A lone tryptophan sits on a strand beside a helix and loops rich in charged residues. This surface belongs to the target, a PB1 domain-containing protein from Opisthorchiidae, and the binder is an antibody Fv.

Target sequence: MPVVKIHLKLPEPKKPEVCRWTPNKPLNDLTIKDIHNRCEKMDDGTYDNYSIRWNDGTDMCLITNNDQLREAIRLQRAKIKDTEEEFSFYVEAHPPVKSAGGRPAARPR

Starting design: VH: QVQLQQSDAELVKPGASVKISCKASGYTFTSHVMHWVKQKPEQGLEWIGYIYPGNGATKYNEKFKGKATLTADKSSSTAYMQLNSLTSEDSAVYFCKMNGKHYWGQGTTLTVSS VL: DIVMTQSQKFMSTSLGNRVSVTCKASQNDDILIAWFQQKPGQSPKTLIYSDSNRASGVPDRFTGSGSGTDFTLTINNVQSEDLAEYFCQQKNFGILTFGGGTKLEIK

The predicted pose of the binder on its target:
């Protein structure tokens, strides 16, 4: 099972955290919920909302659903093949915001 | 050590208001959501709402809008819940519960009796 | 919003057995499940958060699992101190909803 590196950016004043994680399932079966669950373990369940990105070499690309996650894994796999690089995701935890009567943005799927 | 210390039990008359407190220690009060939960023996646990003390953001269960008002005092690291227009249906144990680390307050028993 | 149902109000078992407490969500949303233990006169104690993460100090004989709308708290090797009521809770963007509870008795 490949190692996944999670780079978790926390709201100020907390410092960013990085962990190396070996999922208990194949990466092709990995979901956004799995990444959120891992991030909640990293921050002890402090935050309820996360945004996920991956670096394609040029841009930090947003992952909002499981189709985008599978594509990110496919593209990363090709890029890191025959290297010592690990799969990486960049996650930002978001505190609640005051709204003008709207709901917070839906969790990515 | 994280601790959530709630105010003492209250005995009040119908129609009154009460303000229950939850004093937090052992963590950064402004960085964690604080939930309030109602428990009656026969009716289980009900979520009332939350407050995020860092910016004052709140969210309420629709059932408790108009009944409950959630506030926080950053300087004393204390969350408050005010319950208005009390009836016997408001007699319950009320808990504060932080997000993260999953600590619960000890509970505050409210008895509304004529 | 989401209703959490614990269809078994009471369960009885013997020391050393495995027991499964079940919880069903009314919708297949992207929800996170927690499990709480509560003994009479006490505050709830978190056993499991975010589906399968054990809270600090919780024995490994407690495991959380589930998919879709069906979630399970499994208690292996039941001990006498496990006599309690067990609640599931969903979390979705900070909103909490609780199941009705399952009382576990040990014969």
């Amino acid at each position: 099972m490949p190692v996944v590196k999670i780079h978790l950016k926390l709201p100020e004043p907390k410092k960013p955290e990085v962990c190396r994680w070996t999922p208990n399932k194949p990466l092709n079966d990995l979901t956004i919920k799995d990444i959120h669950n891992r991030c909640e373990k990293m921050d002890d369940g402090t935050y309820d909302n996360y945004s996920i990105r991956w670096n394609d070499g040029t841009d930090m690309c947003l992952i909002t659903n499981n189709d985008q996650l599978r594509e990110a894994i496919r593209l990363q796999r090709a890029k890191i093949k025959d290297t010592e690089e690990e799969f990486s995701f960049y996650v930002e935890a978001h505190p609640p915001v005051k709204s003008a009567g709207g709901r917070p943005a839906a969790r990515p799927r | 050590q994280v601790q959530l210390q709630q105010s003492d039990a209250e005995l009040v008359k119908p129609g009154a208001s009460v303000k229950i407190s939850c004093k937090a220690s052992g963590y950064t009060f402004t960085s964690h959501v604080m939930h309030w939960v109602k428990q009656k023996p026969e009716q289980g646990l009900e979520w009332i709402g939350y407050i995020y003390p860092g910016n004052g953001a709140t969210k309420y269960n629709e059932k408790f809008k108009g009944k409950a008002t959630l506030t926080a005092d950053k300087s004393s690291s204390t969350a408050y819940m005010q319950l208005n227009s009390l009836t016997s249906e408001d007699s319950a144990v009320y808990f504060c519960k932080m997000n993260g680390k999953h600590y619960w307050g000890q509970g505050t028993t409210l008895t509304v009796s004529s | 919003d989401i209703v959490m149902t614990q269809s078994q109000k009471f369960m009885s078992t013997s020391l050393g057995n495995r027991v499964s407490v079940t919880c069903k969500a009314s919708q297949n949303d992207d929800i996170l499940i927690a499990w709480f233990q509560q003994k009479p006169g006490q505050s709830p104690k978190t056993l499991i958060y975010s589906d399968s993460n054990r809270a600090s100090g919780v024995p490994d004989r407690f495991t959380g699992s589930g998919s879709g709308t069906d979630f399970t708290l499994t208690i292996n090797n039941v001990q006498s101190e496990d006599l309690a009521e067990y609640f599931c809770q969903q979390k979705n963007f900070g909103i909490l909803t609780f199941g009705g509870g399952t009382k576990l008795e040990i014969k």

All structures and shifts in binding described here come from computation, not experiment. Numbering runs sequentially along each chain. Antibody residues are marked heavy or light, and unmarked residues belong to the target. Each trial mutates the template, meaning the best design so far.

## Trial 1

What does heavy Y50I + heavy N99E + light D30Y do? Heavy Y50 rests on P96, heavy N99 hydrogen-bonds to D48 and the T46 backbone, and light D30 grazes R107.

Result: The set is predicted to destabilize the complex greatly, and no reliable binding pose emerges. A glutamate near D48 may be repelled, though any of the three mutations could be responsible.

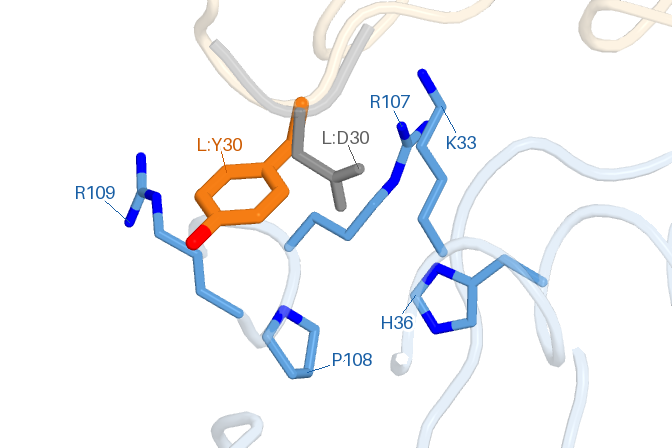
Light D30Y overlaid on the template's pose, with the old side chain gray, the new one orange, and target residues including K33, H36 and R107 blue. Dashes in these pictures mark polar contacts in a single prediction; only those that persist from model to model count as bonds in the text.

## Trial 2

Heavy N55 hydrogen-bonds to the P96 backbone and, through its own backbone, to K98. Heavy N99 bonds to T46 and D48, while light D51 has no steady partner. How does heavy N55I + heavy N99D + light D51H fare?

Result: Strong destabilization is predicted, with the antibody's placement uncertain. Isoleucine cannot form a side-chain hydrogen bond and aspartate brings negative charge toward D48, so both are suspects.

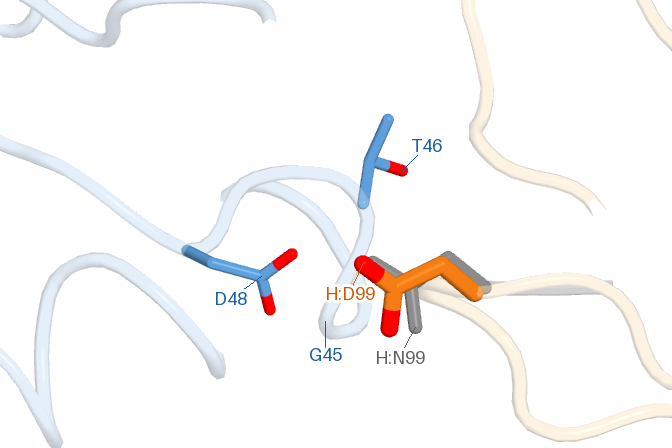
Heavy N99D overlaid on the template's pose near G45, T46 and D48.

## Trial 3

What follows from heavy Y52G + heavy N55Y + light D51Y? Heavy Y52 lies against P95 and P96, heavy N55 bonds to P96 and K98, and light D51 makes no lasting contact.

Result: These mutations are predicted to destabilize the complex severely, leaving no trustworthy pose. Aromatic rings stack well on proline, and glycine probably gives up that support.

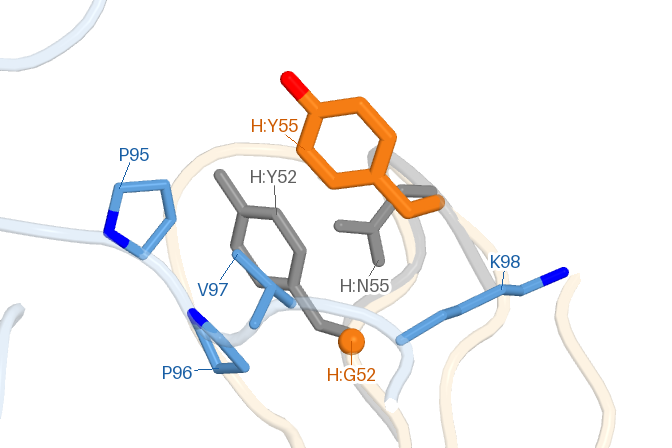
Heavy N55Y + heavy Y52G overlaid on the template's pose beside P95 to K98.

## Trial 4

Heavy S31 brushes K14, T46 and Y47, heavy Y50 leans on P96, and heavy N55 bonds to P96 and K98. What happens with heavy S31T + heavy Y50F + heavy N55F?

Result: The complex is predicted to be much less stable, and its geometry is unresolved. Exchanging a small amide for a ring at heavy 55 is the most drastic change, but its effect is not isolated.

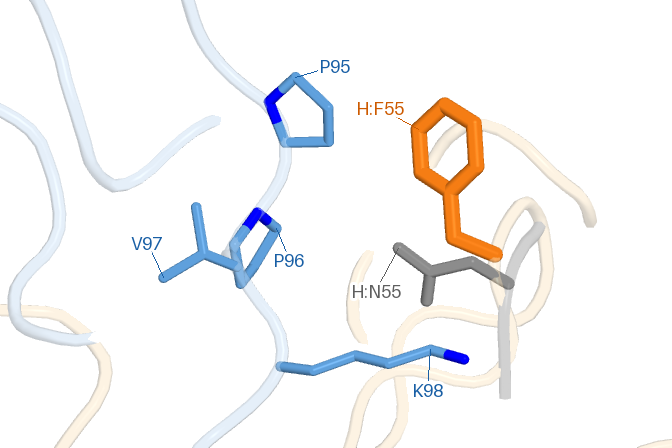
Heavy N55F with P95, P96, V97 and K98.

## Trial 5

How does the interface take heavy S31T + heavy Y52R + light D51A? Heavy S31 skims K14, T46 and Y47, heavy Y52 covers P95 and P96, and light D51 lacks a regular contact.

Result: The prediction is a large destabilization, without a dependable pose. Arginine may be a poor substitute for a ring against the prolines, especially with positive K98 nearby.

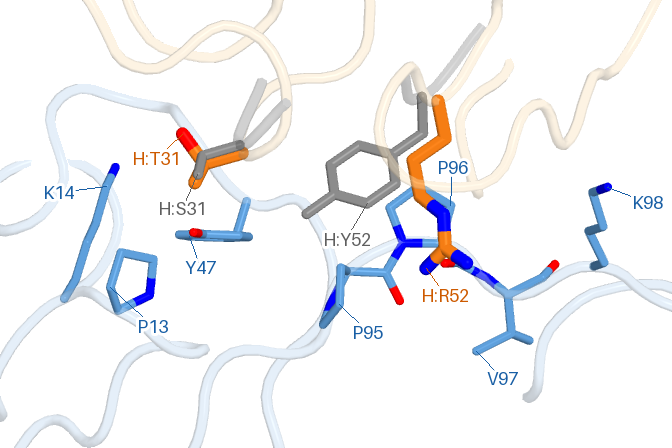
Heavy Y52R + heavy S31T overlaid on the template's pose near K14, Y47, P95 and P96.

## Trial 6

Light F93, in CDR-L3, lies against A105, A106 and R107 in the target's tail. What does adding a hydroxyl through light F93Y do?

Result: The mutation is predicted to stabilize the complex and enters the template. The pose shifts, so that light Y93 contacts K33, H36, R107 and P108, and its backbone bonds to E40. Heavy Y50 and heavy K59 take over D48 from light K91, and heavy H102 bonds to D44. Tyrosine may suit the polar helix better, although the benefit could lie in the wider rearrangement.

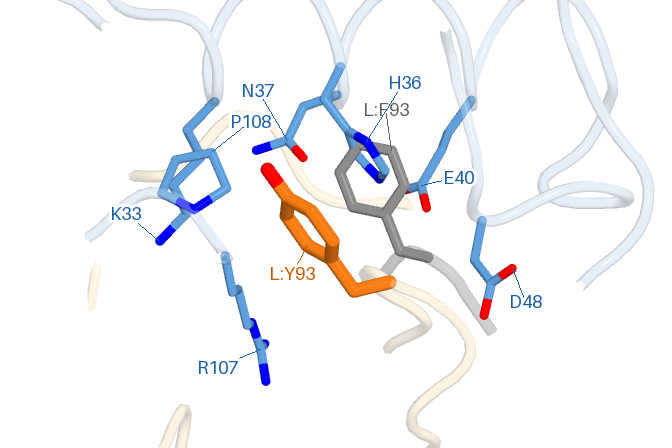
Light F93Y near K33, H36, E40 and R107, with the old binder overlaid on the new pose.

## Trial 7

What comes of heavy N55V + light D30N + light Y93W? Heavy N55 still bonds to P96 and K98, and light D30 now forms salt bridges with R38 and K41. Light Y93 touches K33, H36, E40 and the tail.

Result: The combination is predicted to destabilize the complex sharply, and the antibody cannot be placed with confidence. Neutralizing light D30 would remove its salt bridges, while valine lacks the amide of heavy N55 and tryptophan may crowd the helix.

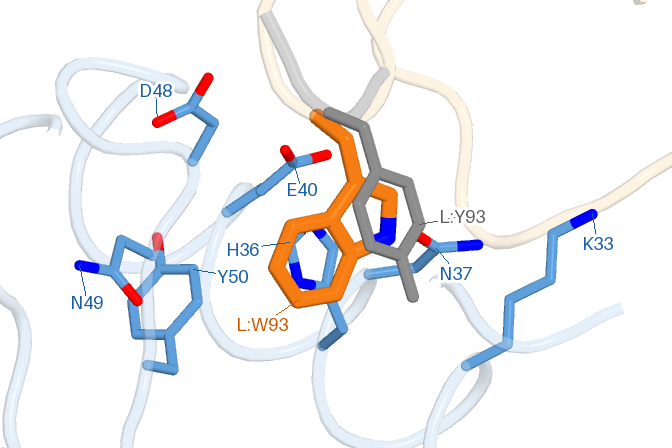
Light Y93W overlaid on the template's pose near K33, H36, N37 and E40.

## Trial 8

Light L32 touches E40, K41 and D44. Light K91 bonds to the D44 backbone and rests on G45, and light N92 bonds to N37 and E40. What is the effect of light L32A + light K91Q + light N92S?

Result: Stabilization is predicted, and all three mutations are carried forward. Light A32 keeps only K41 and light S92 only N37, while light Q91 lies against and hydrogen-bonds to both E40 and the G45 backbone. The light N28 backbone also gains a bond to K25. Smaller neighbours may let the glutamine settle in, but the credit belongs to the set.

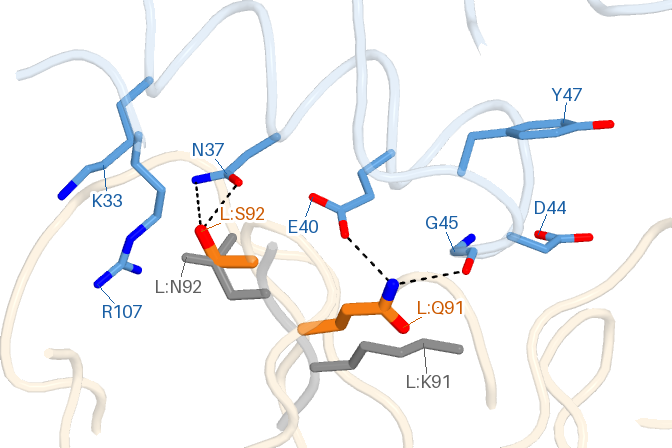
Light K91Q + light N92S with N37, E40, D44 and G45.

## Trial 9

Light I95 only just reaches R107. What happens when light I95E puts an acid there?

Result: This is predicted to destabilize the complex, so isoleucine stays. Light E95 does form a salt bridge with R107, and the contacts therefore do not explain the loss. Perhaps pairing with a tail residue fails to repay the cost of drawing a charge out of water.

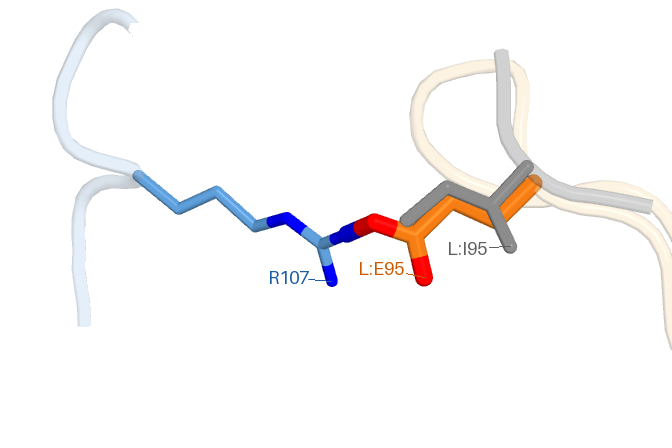
Light I95E beside R107.

## Trial 10

How does heavy N55W + heavy A57D + heavy N99Y turn out? Heavy N55 bonds to P96 and K98, heavy A57 nestles against P96, V97 and K98, and heavy N99 touches G45 and bonds to its backbone.

Result: A steep drop in stability is predicted, and no pose is convincing. All three side chains grow where the target's loops lie close, so crowding is a plausible cause.

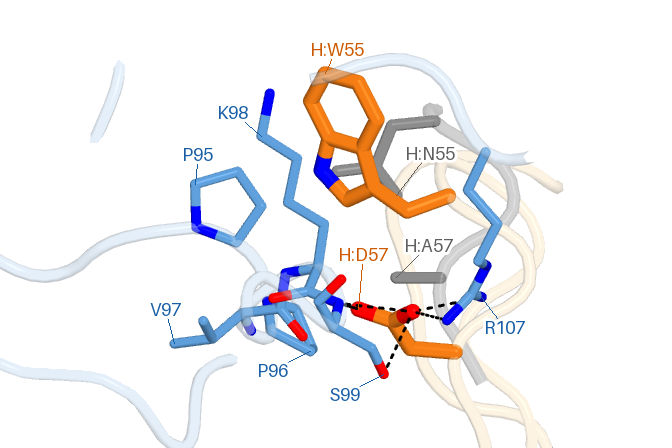
Heavy A57D + heavy N55W along P95 to S99.

## Trial 11

Heavy N99, in CDR-H3, sits against G45 and hydrogen-bonds to its backbone. What does heavy N99H do alone?

Result: Histidine is predicted to destabilize the complex and is not kept. It bonds to the D44 and G45 backbones and presses on G45 and T46, while light Q91 loses its packing against E40. The ring may gain its contacts at the expense of the neighbouring fit.

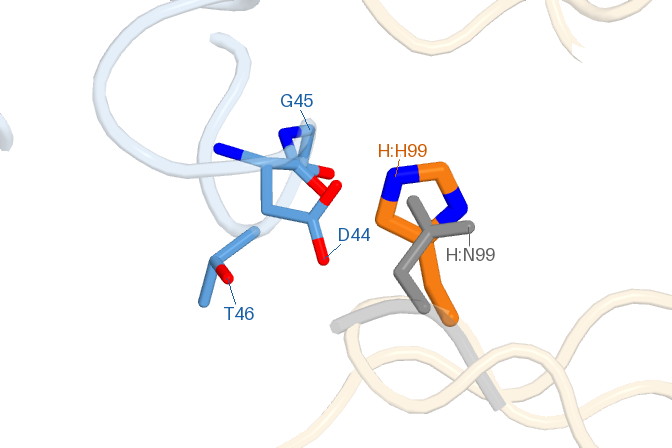
Heavy N99H with D44, G45 and T46.

## Trial 12

Light S50 bonds to D44 and the K41 backbone, light D51 now forms a salt bridge with K41, and light S92 bonds to N37. Where does light S50A + light D51L + light S92F lead?

Result: The complex is predicted to be heavily destabilized. Light A50 hardly reaches K41, light L51 has no steady contact, and light F92 lies on K33 and N37 without a hydrogen bond. Nonpolar side chains apparently cannot replace polar partners along this helix.

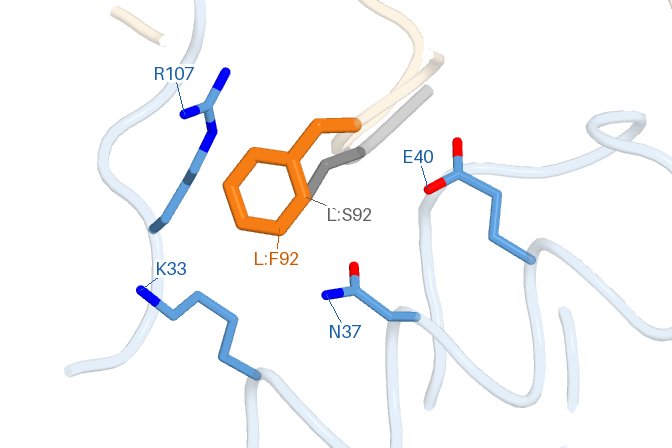
Light S92F with K33, N37 and E40.

## Trial 13

What about light D29N + light I31L + light S50K? Light D29 pairs with K33 and bonds through its backbone to N37, with acidic D34 close by. The light I31 backbone bonds to K41, and light S50 bonds to K41 and D44.

Result: Together they are predicted to stabilize the complex, and they join the template. Light N29 gives up the salt bridge but still touches K33 and N37, and now hydrogen-bonds to D34. Light K50 rests on K41 and forms a salt bridge with D44, light L31 keeps the backbone bond, and light Q27 picks up K33. Relief of acid-to-acid repulsion and the new charge pair may both contribute.

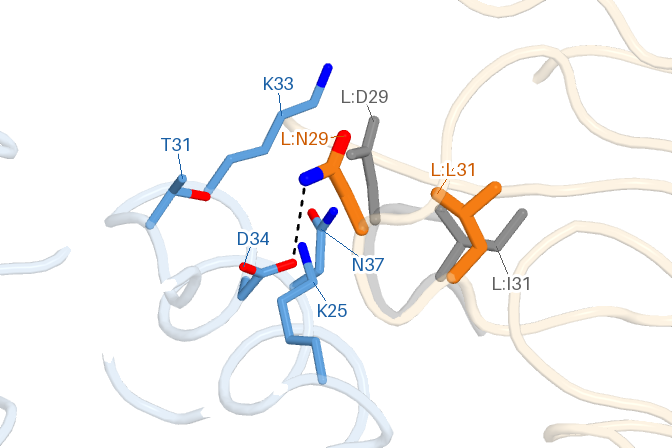
Light D29N + light I31L with K25, K33, D34 and N37.

## Trial 14

Light N29 contacts K33, D34 and N37, the light L31 backbone bonds to K41, and light S92 bonds to N37. What if light N29D + light L31I + light S92N restores their starting residues?

Result: The reversal is predicted to destabilize the complex, and the template stands. Light D29 regains the K33 salt bridge but loses the D34 bond, light I31 loses its bond to K41, and light N92 keeps N37. Since light K50 is present in both designs, at least one of these three positions appears to matter too.

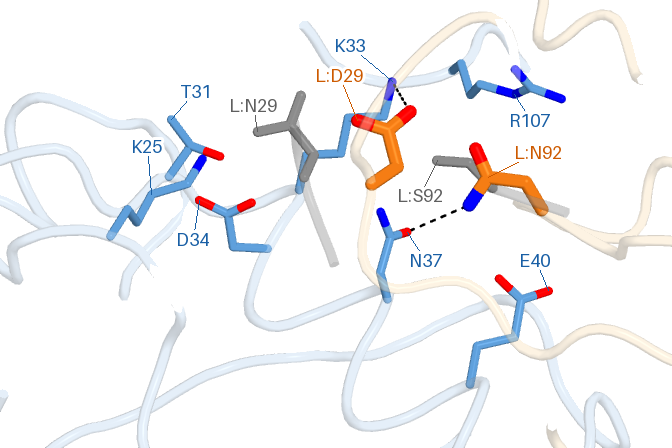
Light N29D + light S92N with K33, D34, N37 and E40.

## Trial 15

How does heavy Y52F + light N29I + light S92V compare? Heavy Y52 rests on P96, light N29 touches K33 and bonds to D34 and N37, and light S92 bonds to N37.

Result: A major destabilization is predicted. Heavy F52 covers P95 and P96, and light I29 and light V92 remain against the helix. However, the side-chain hydrogen bonds to D34 and N37 vanish, as does the one from light Q27 to K33, which probably accounts for the loss.

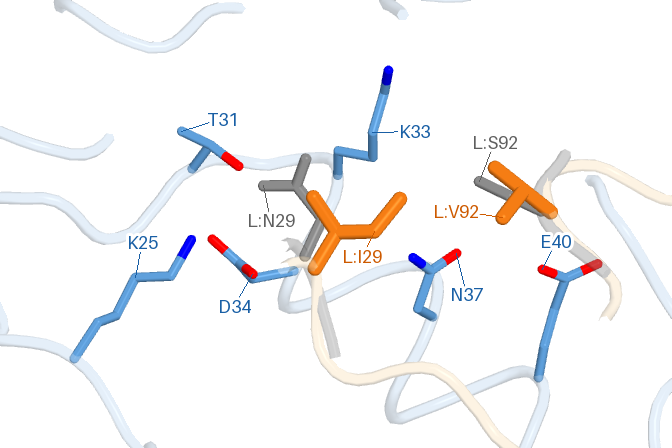
Light N29I + light S92V with K33, D34 and N37.

## Trial 16

Heavy V33 grazes G45 and T46, and light Q91 bonds to E40 and the G45 backbone. Light Y93 lies on K33 and H36, with its backbone bonded to E40. What does heavy V33Q + light Q91H + light Y93R bring?

Result: The trio is predicted to destabilize the complex greatly. Heavy Q33 gains a bond to the T46 backbone, but light H91 contacts D44 and G45 without holding E40. Light R93 keeps only its backbone bond, and light G94 loses its own bond to E40. The lost ring packing and E40 bonds likely outweigh the gain.

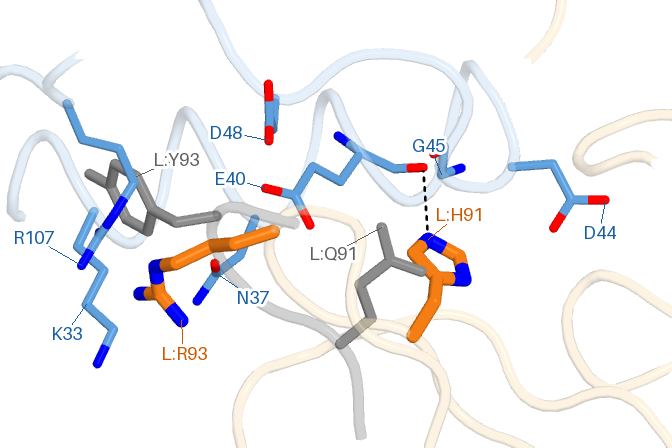
Light Y93R + light Q91H with K33, E40, D44 and G45.

## What the target wants

The best design is the template from trial 13, which is predicted to form a far more stable complex than the starting design. It carries light D29N + light I31L + light L32A + light S50K + light K91Q + light N92S + light F93Y.

Final design: VH: QVQLQQSDAELVKPGASVKISCKASGYTFTSHVMHWVKQKPEQGLEWIGYIYPGNGATKYNEKFKGKATLTADKSSSTAYMQLNSLTSEDSAVYFCKMNGKHYWGQGTTLTVSS VL: DIVMTQSQKFMSTSLGNRVSVTCKASQNNDLAIAWFQQKPGQSPKTLIYKDSNRASGVPDRFTGSGSGTDFTLTINNVQSEDLAEYFCQQQSYGILTFGGGTKLEIK

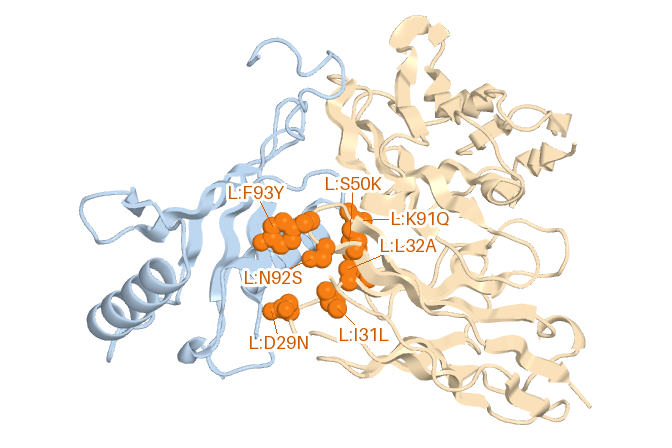
The whole final complex, with the target pale blue, the binder pale orange, and side chains that differ from the start as orange spheres.

The predictions favor a light chain that matches the target's helix and the following loop with polar partners. Acids at light 30 and light 51 meet K41, and light D30 also pairs with R38 and rests on the tryptophan, W21. Lysine at light 50 meets D44. Neutral hydrogen-bonding groups suit light 29, light 91 and light 92, which face D34, E40 and N37 respectively. Tyrosine at light 93 covers K33 and H36, while a small light A32 and the backbone of light L31 meet K41. Of the retained mutations, only light F93Y is tested alone.

On the heavy chain, the predictions favor keeping heavy Y50, heavy Y52, heavy N55 and the small heavy A57 around P96, with heavy K59 beside D48 and the compact heavy N99 against D44 to T46. Every variant that alters heavy N55 or heavy N99 is predicted to be less stable, although all but heavy N99H include other mutations.

The predictions argue against extra bulk at those two asparagines, hydrophobic replacements for the helix's polar partners, and an acid beside D34. An added salt bridge is not enough by itself either, as light I95E shows.